Reading a nanobody interface on the Arp2/3 complex, one edit at a time

The most distinctive residue of this site is an aspartate. It sits on a helix of the target, on a surface where lysines are plentiful and acidic side chains are few, so it offers a binder a rare negative charge and a good hydrogen-bonding partner. Nearby helices present small alanines, a few leucines and several of those lysines.

The target was subunit 5 of the actin-related protein 2/3 complex, from a basidiomycete fungus; the Arp2/3 complex nucleates branched actin filaments. The binder was a nanobody, a single antibody domain that touches its target mostly through three loops, CDR1, CDR2 and CDR3. Structures and outcomes alike were computed: the verdicts below come from predictions about the interface, not from measured affinities.

Target sequence: MSASTAALSGTNFRRIDIDQYDEDRVDPSSLYHPDPRGPAQALAGAQEKDRTVRGLLQRGDVGSALKEVLREGEWPYGEDSVPETKQAKATALATVLSILNSTRSTDIPALVQQLDPSEQVTLMKYLYKAMENLGDTSGNVVLGWHEKLTEVAGIGCIVRVMSDRRRV
Starting nanobody sequence: QVQLVESGGGLVQAGGSLRLSCAASGITSVILNMAWYRQDPGKQRALVARITINGFANYDDSVKGRFTISRDNAKNTVHLQMNSLKPEDTAVYYCNAKIYNDRNDYWGQGTQVTVSS

The predicted pose of the binder on its target:
């Protein structure tokens, strides 16, 4: 499985100690867990997830939509500098936000309680990513979800988000 | 360097139609959302319609069934087809874009839409 992983672009990145020695530099690609599907399959997968989620939201099934988009191993997590990977991640983020914006605030606690711990960590990753993209038009929806997820999942979820090299 | 340029505004009689267009340039990343907002004199800017990179559209209740938002991701353009226009749709319409991994909101200069009775 690991031996056939598609190569990520940009393995030549240098991120570290730029004022000293080349020998001490850390390749930026080592800071991300590679996505074995490769960029094109990650993008196609994200687009298919969006279509599935759209159908579920049309039926009012927010819970299944969340579990679909958060399913372990199926969300894009490769290196951001690769163009198709970036597009896949943006596609997945937009899908998650569509779900969050389609949800009544009174339903959020029950929905987050239905998620298993892996799904809760992944949702928290997306909430922080959305907060990084907040601007003057930012919605309180993302902040409301973050509050309720933190209440349900606890601080341990946040620690796991910070330590996991698979990044949304 | 990111620039949004609106076009297609103007004067139209009630019941008529207009198509607004907005072209984004200077984009070095991926546009997550594009949206149309409108502002009545003396009021705050209000969301009219938003469309994600995936084509998922949301509308203010006052325009549902009359307005259609669409986007062309390859050209970084967004359109607002406005049908069955009413005098209360009179406003300056602004294009908005949200870029992936960018904290800024980007806005166009606005285009006037005037609906006469």
């Amino acid at each position: 499985m690991s031996a056939s992983t598609a190569a990520l672009s940009g393995t030549n990145f240098r991120r570290i100690d730029i004022d000293q020695y080349d020998e001490d530099r850390v390749d930026p690609s080592s800071l991300y867990h590679p996505d074995p599907r490769g960029p094109a399959q990650a993008l196609a997968g994200a687009q298919e997830k969006d279509r599935t989620v759209r159908g579920l939201l049309q039926r009012g099934d927010v819970g299944s939509a969340l579990k679909e988009v958060l399913r372990e191993g199926e969300w894009p997590y490769g290196e951001d500098s690769v163009p198709e990977t970036k597009q896949a991640k943006a596609t997945a983020l937009a899908t998650v936000l569509s779900i969050l914006n389609s949800t009544r605030s009174t339903d959020i606690p029950a929905l987050v309680q239905q998620l298993d711990p892996s799904e809760q960590v992944t949702l928290m990753k997306y909430l922080y990513k959305a907060m990084e993209n907040l601007g003057d038009t930012s919605g309180n929806v993302v902040l409301g979800w973050h509050e309720k997820l933190t209440e349900v999942a606890g601080i341990g979820c946040i620690v796991r988000v910070m330590s996991d090299r698979r990044r949304v | 360097q990111v620039q949004l340029v609106e076009s297609g505004g103007g004067l139209v009689q009630a019941g008529g139609s207009l198509r607004l267009s907005c072209a984004a340039s200077g984009i070095t990343s991926v546009i997550l959302n594009m949206a149309w907002y409108r502002q009545d004199p003396g009021k705050q800017r209000a969301l009219v319609a938003r469309i994600t990179i995936n084509g998922f559209a949301n509308y203010d209740d006052s325009v549902k069934g009359r307005f259609t938002i669409s986007r062309d991701n390859a050209k970084n353009t967004v359109h607002l087809q406005m049908n069955s226009l009413k005098p209360e749709d009179t406003a300056v319409y602004y294009c908005n874009a949200k870029i992936y991994n960018d904290r800024n909101d980007y806005w166009g200069q606005g285009t006037q839409v005037t609906v006469s009775s």

Residues are numbered sequentially along each chain, not by an antibody scheme. The aspartate is the target's Asp50. In the starting model it was met by the binder's Asn54, in CDR2. From CDR1, the binder's Val30 and Leu32 lay against the helix around the target's Ala90, and from CDR3 its Tyr100 covered Ala90 and the neighboring lysines. Each mutant below was compared with the parent sequence, meaning the best design up to that point.

The first mutant carried Lys98→Gln, in CDR3, and was predicted to attach to the target less firmly. Lys98 of the parent had rested against the target's Leu134. Gln98 instead formed a hydrogen bond to the target's Thr137. Elsewhere, the binder's Phe56 gained a contact with the target's Arg54, while Val30 lost its contacts with Lys86 and Ala90. One plausible reading is that a single new polar contact did not repay the packing that was lost. The parent kept Lys98.

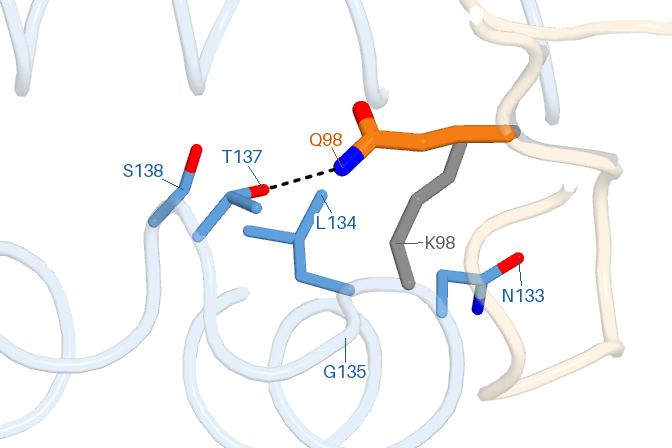
Close-up of Lys98→Gln, with the old side chain gray, the new one orange and the target's Asn133, Leu134, Gly135, Thr137 and Ser138 blue. In every panel, a dashed line is a polar contact in that particular model; the text goes by what most predictions agree on, which may be fewer bonds.

Next came Tyr100→Ile, also in CDR3, and the predicted binding verdict was unfavorable. Tyr100 had packed against the target's Lys86, Lys89, Ala90 and Leu93. The model could not place the mutant reliably, so there were no new contacts to read. Isoleucine is smaller and has no aromatic ring, which probably left this patch less well covered. Tyr100 stayed.

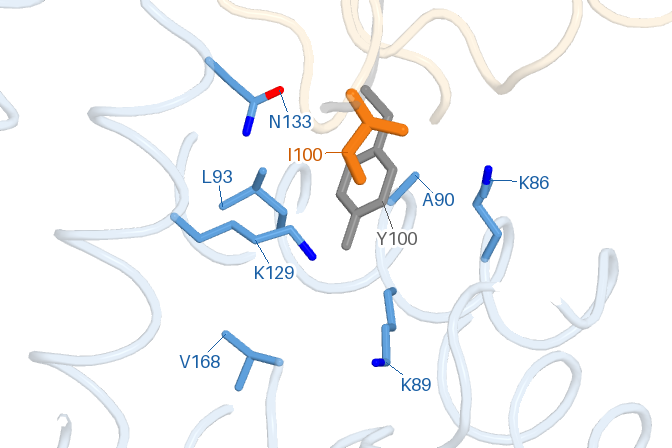
Close-up of Tyr100→Ile beside the target's Lys86, Lys89, Ala90, Leu93, Lys129 and Asn133.

With Asn54→Asp made in CDR2, the interaction with the target was predicted to be badly undermined. The Asn54 side chain had hydrogen-bonded to the target's Asp50 and Thr95 and to the backbone of Thr91, while the binder's own backbone at this position bonded to Arg54. The mutant again had no dependable pose. The edit put a negative charge where the partner was already the negative Asp50, and repulsion between the two is a likely cause. Asn54 was retained.

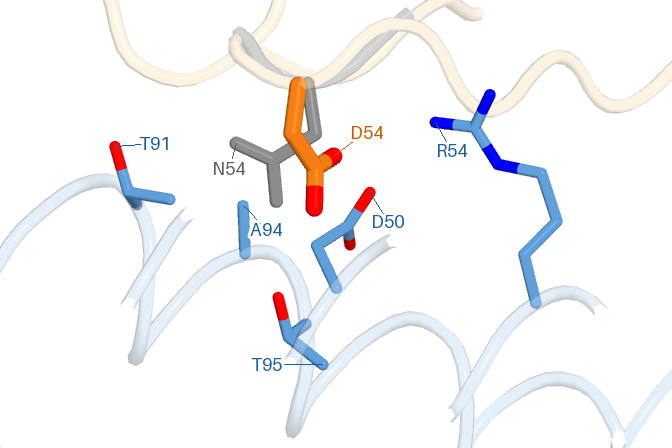
Close-up of Asn54→Asp, the variant laid onto the earlier design's pose, with the target's Asp50, Arg54, Thr91, Ala94 and Thr95.

Carrying Asn54→Ile at the same position, the binder was predicted to hold the target much less firmly. The contacts at stake were those just described, and once more the model settled on no trustworthy placement. Isoleucine brings no charge to repel Asp50, but its side chain cannot hydrogen-bond at all, which may be enough to explain the loss. The parent sequence was unchanged.

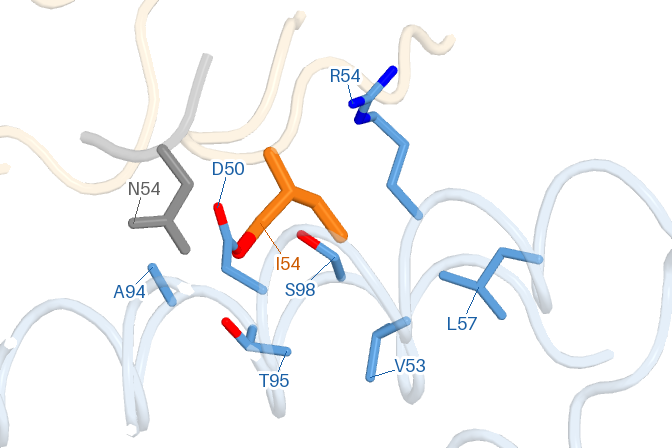
Close-up of Asn54→Ile, with the target's Asp50, Arg54, Ala94, Thr95 and Ser98 among the residues drawn.

For Arg103→Lys, toward the end of CDR3, the predicted verdict was favorable. Arg103 had lain against the target's Glu132; Lys103 kept no steady contact with the target, and Val30 lost its contact with Ala90. The positive charge was conserved, but the contacts do not explain why the prediction improved. Lys103 was carried forward into the parent sequence.

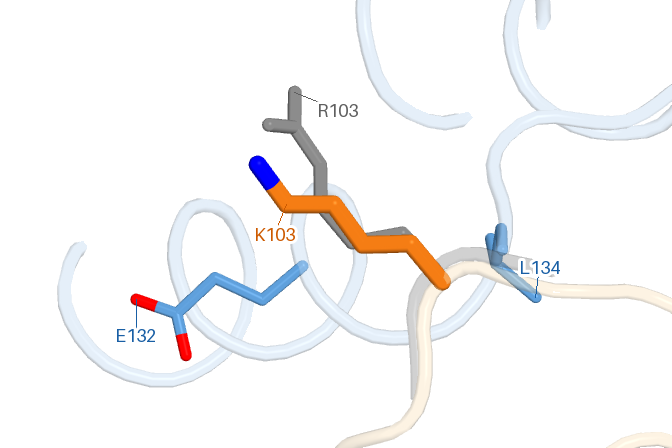
Close-up of Arg103→Lys near the target's Glu132 and Leu134.

Once Leu32→Phe was made in CDR1, the predicted interaction was strengthened. In the parent of that moment, Leu32 touched the target's Ala90, Leu93 and Asn133. Phe32 packed against Ala90, Leu93, Ala94 and Leu97, a wholly nonpolar set. Asn54 shifted its partners as well: its side-chain bonds to Thr95 and the backbone of Thr91 gave way to bonds to Ser98 and the backbone of Ala94. The larger aromatic side chain probably covered more of the greasy helix face. Phe32 joined the parent.

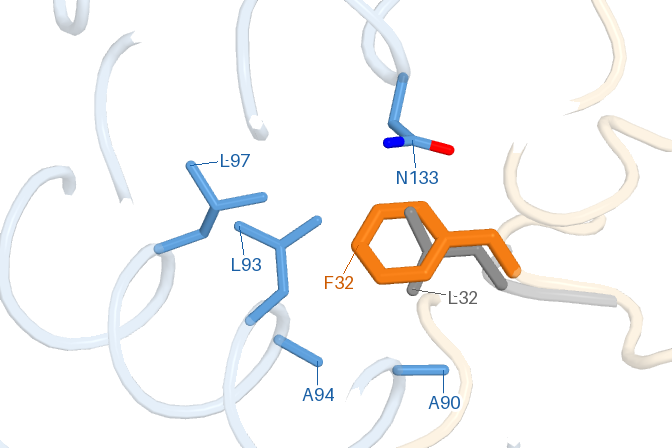
Close-up of Leu32→Phe against the target's Ala90, Leu93, Ala94, Leu97 and Asn133.

The mutant with Thr52→Met, in CDR2, was expected to attach to the target more firmly. Thr52 had made only a marginal contact with the target's Ala94. Met52 packed against both Ala94 and Leu97, extending the nonpolar contact already made there by Phe32. A longer, nonpolar side chain reaching a nonpolar surface is a reasonable explanation. Met52 was kept, so the parent now carried Lys103, Phe32 and Met52.

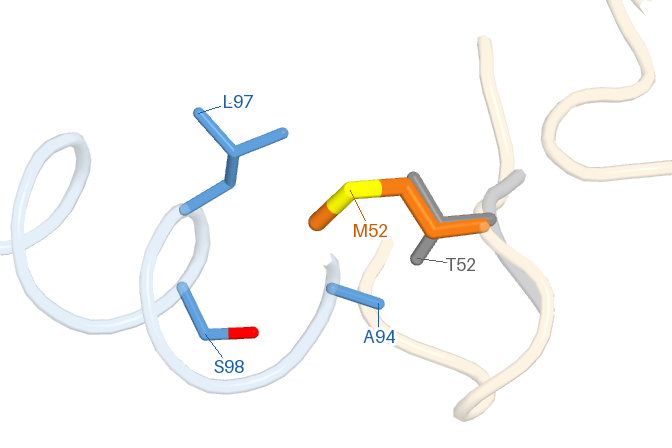
Close-up of Thr52→Met beside the target's Ala94, Leu97 and Ser98.

Position 100 came up again with Tyr100→Arg, and the binding verdict was predicted to be unfavorable. In the current parent, Tyr100 packed on the target's Lys86, Lys89, Ala90, Lys129 and Asn133. Arg100 found a salt bridge with the target's Asp80 and still touched Lys89 and Ala90, but its positive charge sat close to those of Lys89 and Lys129. The binder's Arg50 gained a contact with Asp136, whereas Ser29 lost its hydrogen bond to Lys86 and Asn101 lost both of its bonds to Asn133. Crowding positive charges together probably cost more than the salt bridge returned. Tyr100 remained.

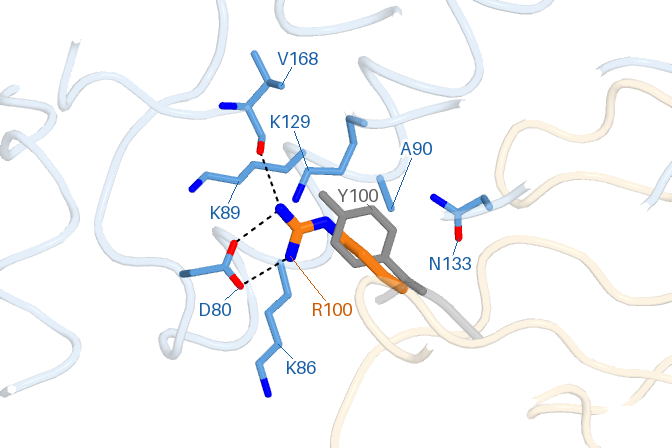
Close-up of Tyr100→Arg among the target's Asp80, Lys86, Lys89, Ala90, Lys129 and Asn133.

When Asn54→Leu was made, the interaction was predicted to be severely undermined. The parent's Asn54 side chain bonded to the target's Asp50 and Ser98 and to the backbone of Ala94, and the binder's backbone there still bonded to Arg54. No reliable pose emerged for the mutant. Leucine, like isoleucine, has no hydrogen-bonding group in its side chain, so the same inference applies. Asn54 stayed in the parent.

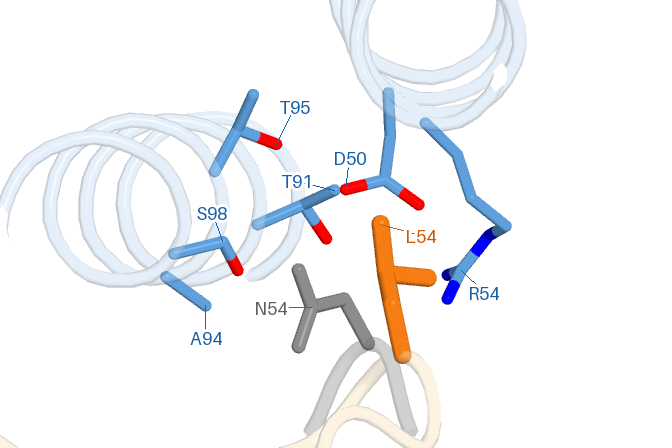
Close-up of Asn54→Leu, the variant laid onto the earlier design's pose, with the target's Asp50, Arg54, Thr91, Ala94, Thr95 and Ser98.

Carrying Asn101→His in CDR3, the binder was predicted to bind less firmly. Asn101 had bonded to the target's Asn133 twice, once through its backbone and once through its side chain. His101 kept the backbone bond but turned its side chain to Lys129. The number of polar links barely changed, so the contacts do not settle the matter; the bulkier ring may simply have fitted less well. The parent kept Asn101.

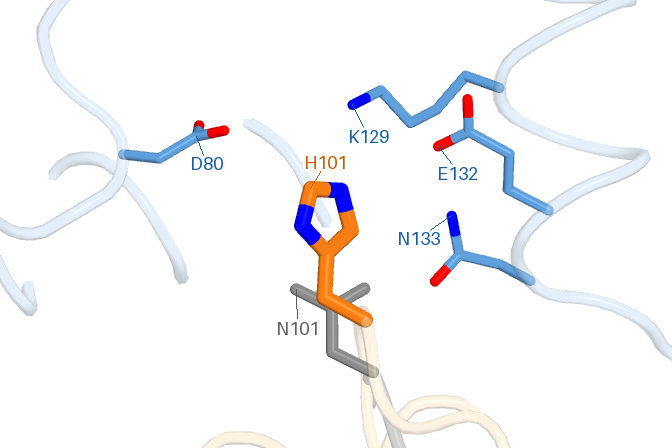
Close-up of Asn101→His near the target's Asp80, Lys129, Glu132 and Asn133.

The verdict on Phe32→Tyr, in CDR1, was unfavorable by prediction. Tyr32 retained every contact of Phe32, with Ala90, Leu93, Ala94 and Leu97, and added a hydrogen bond to the backbone of Ala94. The contact list alone would suggest a gain. Perhaps the added hydroxyl was poorly suited to such nonpolar surroundings, but that is only an inference. Phe32 was retained.

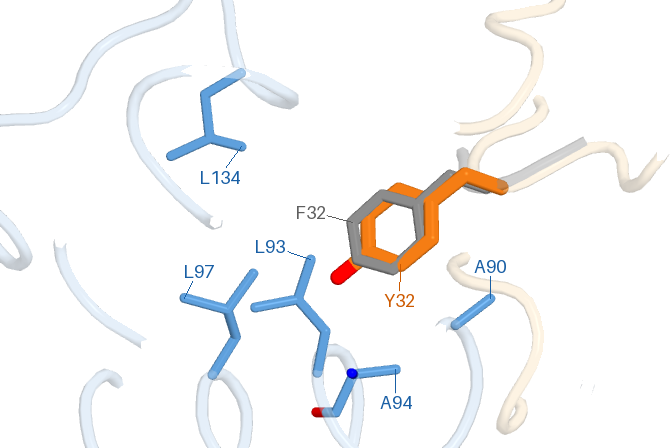
Close-up of Phe32→Tyr against the target's Ala90, Leu93, Ala94, Leu97 and Leu134.

After Tyr100→Val, the interaction with the target was predicted to be greatly weakened. Val100 kept only faint contact with Lys86, Ala90 and Asn133, and the packing on Lys89 and Lys129 disappeared. Phe32 picked up a contact with Leu134, while Asn101 lost its side-chain bond to Asn133. Valine was probably too small to fill the space left by the tyrosine ring. Tyr100 held its place.

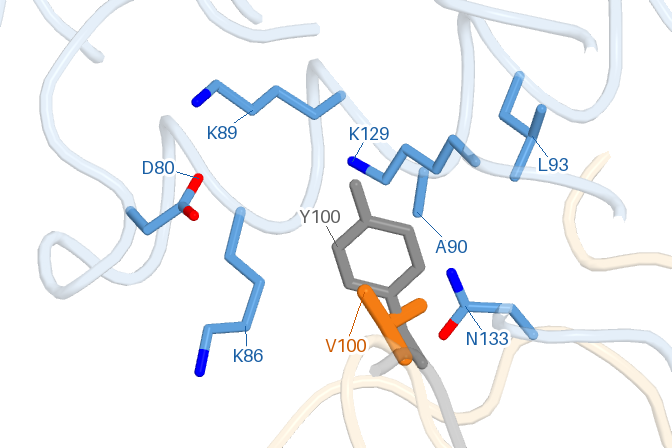
Close-up of Tyr100→Val with the target's Asp80, Lys86, Lys89, Ala90, Leu93, Lys129 and Asn133.

Tyr100→Phe gave a mutant predicted to attach with about equal firmness. Phe100 packed on the same five target residues as Tyr100: Lys86, Lys89, Ala90, Lys129 and Asn133. The two side chains differ only by a hydroxyl, so the ring appears to do most of the work here. With nothing gained, the parent sequence was left as it was.

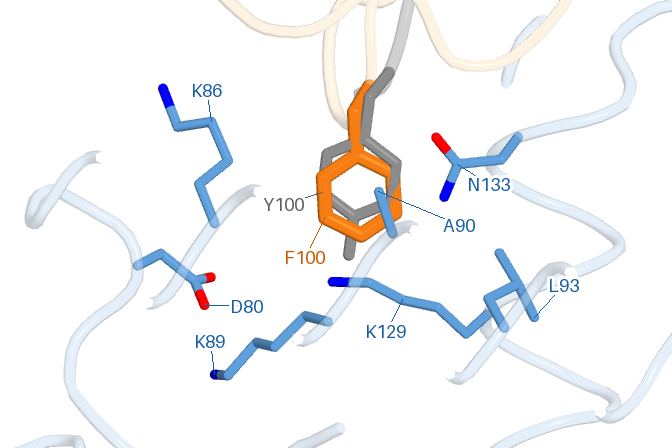
Close-up of Tyr100→Phe with the target's Asp80, Lys86, Lys89, Ala90, Leu93, Lys129 and Asn133.

For Tyr100→Leu the predicted verdict was unfavorable. Leu100 still packed on Lys86 and Ala90, but contact with Lys89, Lys129 and Asn133 was gone. Leucine is nonpolar yet lacks the broad, flat ring, which probably explains the narrower coverage. The parent kept its tyrosine.

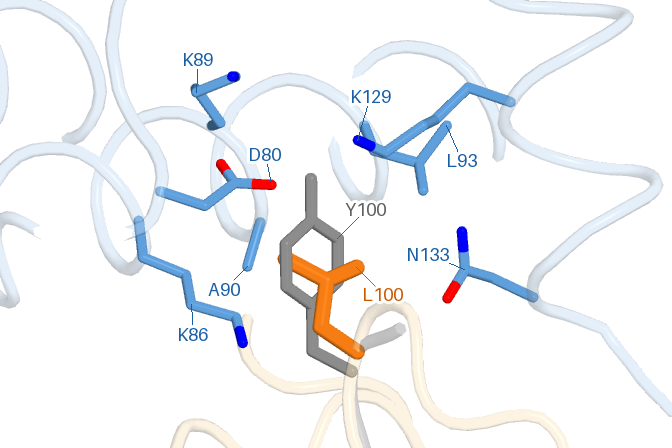
Close-up of Tyr100→Leu with the target's Asp80, Lys86, Lys89, Ala90, Leu93, Lys129 and Asn133.

With Tyr100→Lys in place, the predicted interaction was again undermined. Lys100 packed on Lys89 and Ala90 but lay near the like charge of Lys129. The hydrogen bonds from Ser29 to Lys86 and from Asn101 to Asn133 were lost too. Another positive charge among the target's lysines was probably unwelcome. The parent sequence stood.

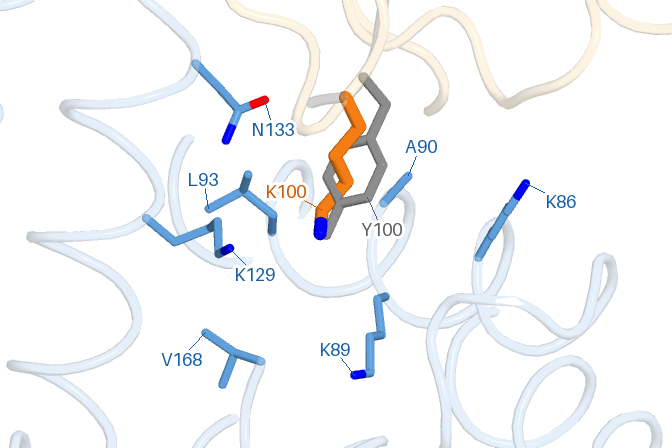
Close-up of Tyr100→Lys among the target's Lys86, Lys89, Ala90, Leu93, Lys129 and Asn133.

The overall best was therefore the design carrying Leu32→Phe + Thr52→Met + Arg103→Lys, predicted to bind far better than the starting nanobody.

Final nanobody sequence: QVQLVESGGGLVQAGGSLRLSCAASGITSVIFNMAWYRQDPGKQRALVARIMINGFANYDDSVKGRFTISRDNAKNTVHLQMNSLKPEDTAVYYCNAKIYNDKNDYWGQGTQVTVSS

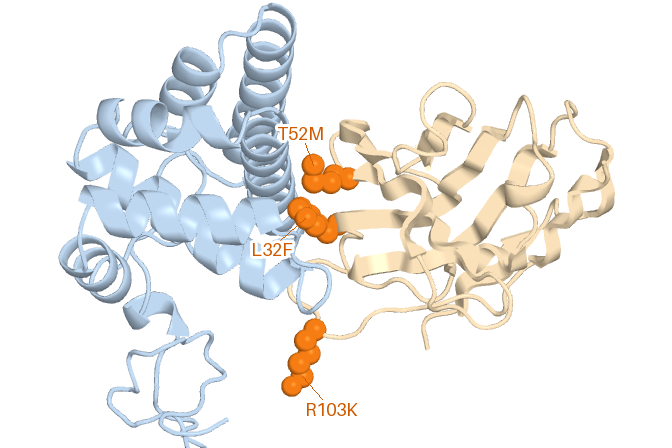
The whole final complex, with the target pale blue, the binder pale orange and the side chains that differ from the start shown as orange spheres.

What does this target want from a binder? The predictions favor a polar, uncharged asparagine at position 54, where it can hydrogen-bond around the target's Asp50; an acidic side chain and two aliphatic ones all fared far worse. At position 100 they favor an aromatic ring over the target's Ala90 and its lysines. Tyrosine and phenylalanine were about equal, while aliphatic and positively charged replacements lost ground, valine most of all. At positions 32 and 52 they favor large nonpolar side chains against Ala94 and Leu97: phenylalanine over leucine or tyrosine at 32, and methionine over threonine at 52. Asparagine at 101 was preferred to histidine, and lysine at 98 to glutamine, each on the evidence of one substitution. Lysine at 103 was preferred to arginine for reasons the contacts do not show. The things to avoid, on these predictions, are negative charge facing Asp50, extra positive charge among the lysines, and the assumption that one new hydrogen bond or salt bridge makes up for a poorer fit.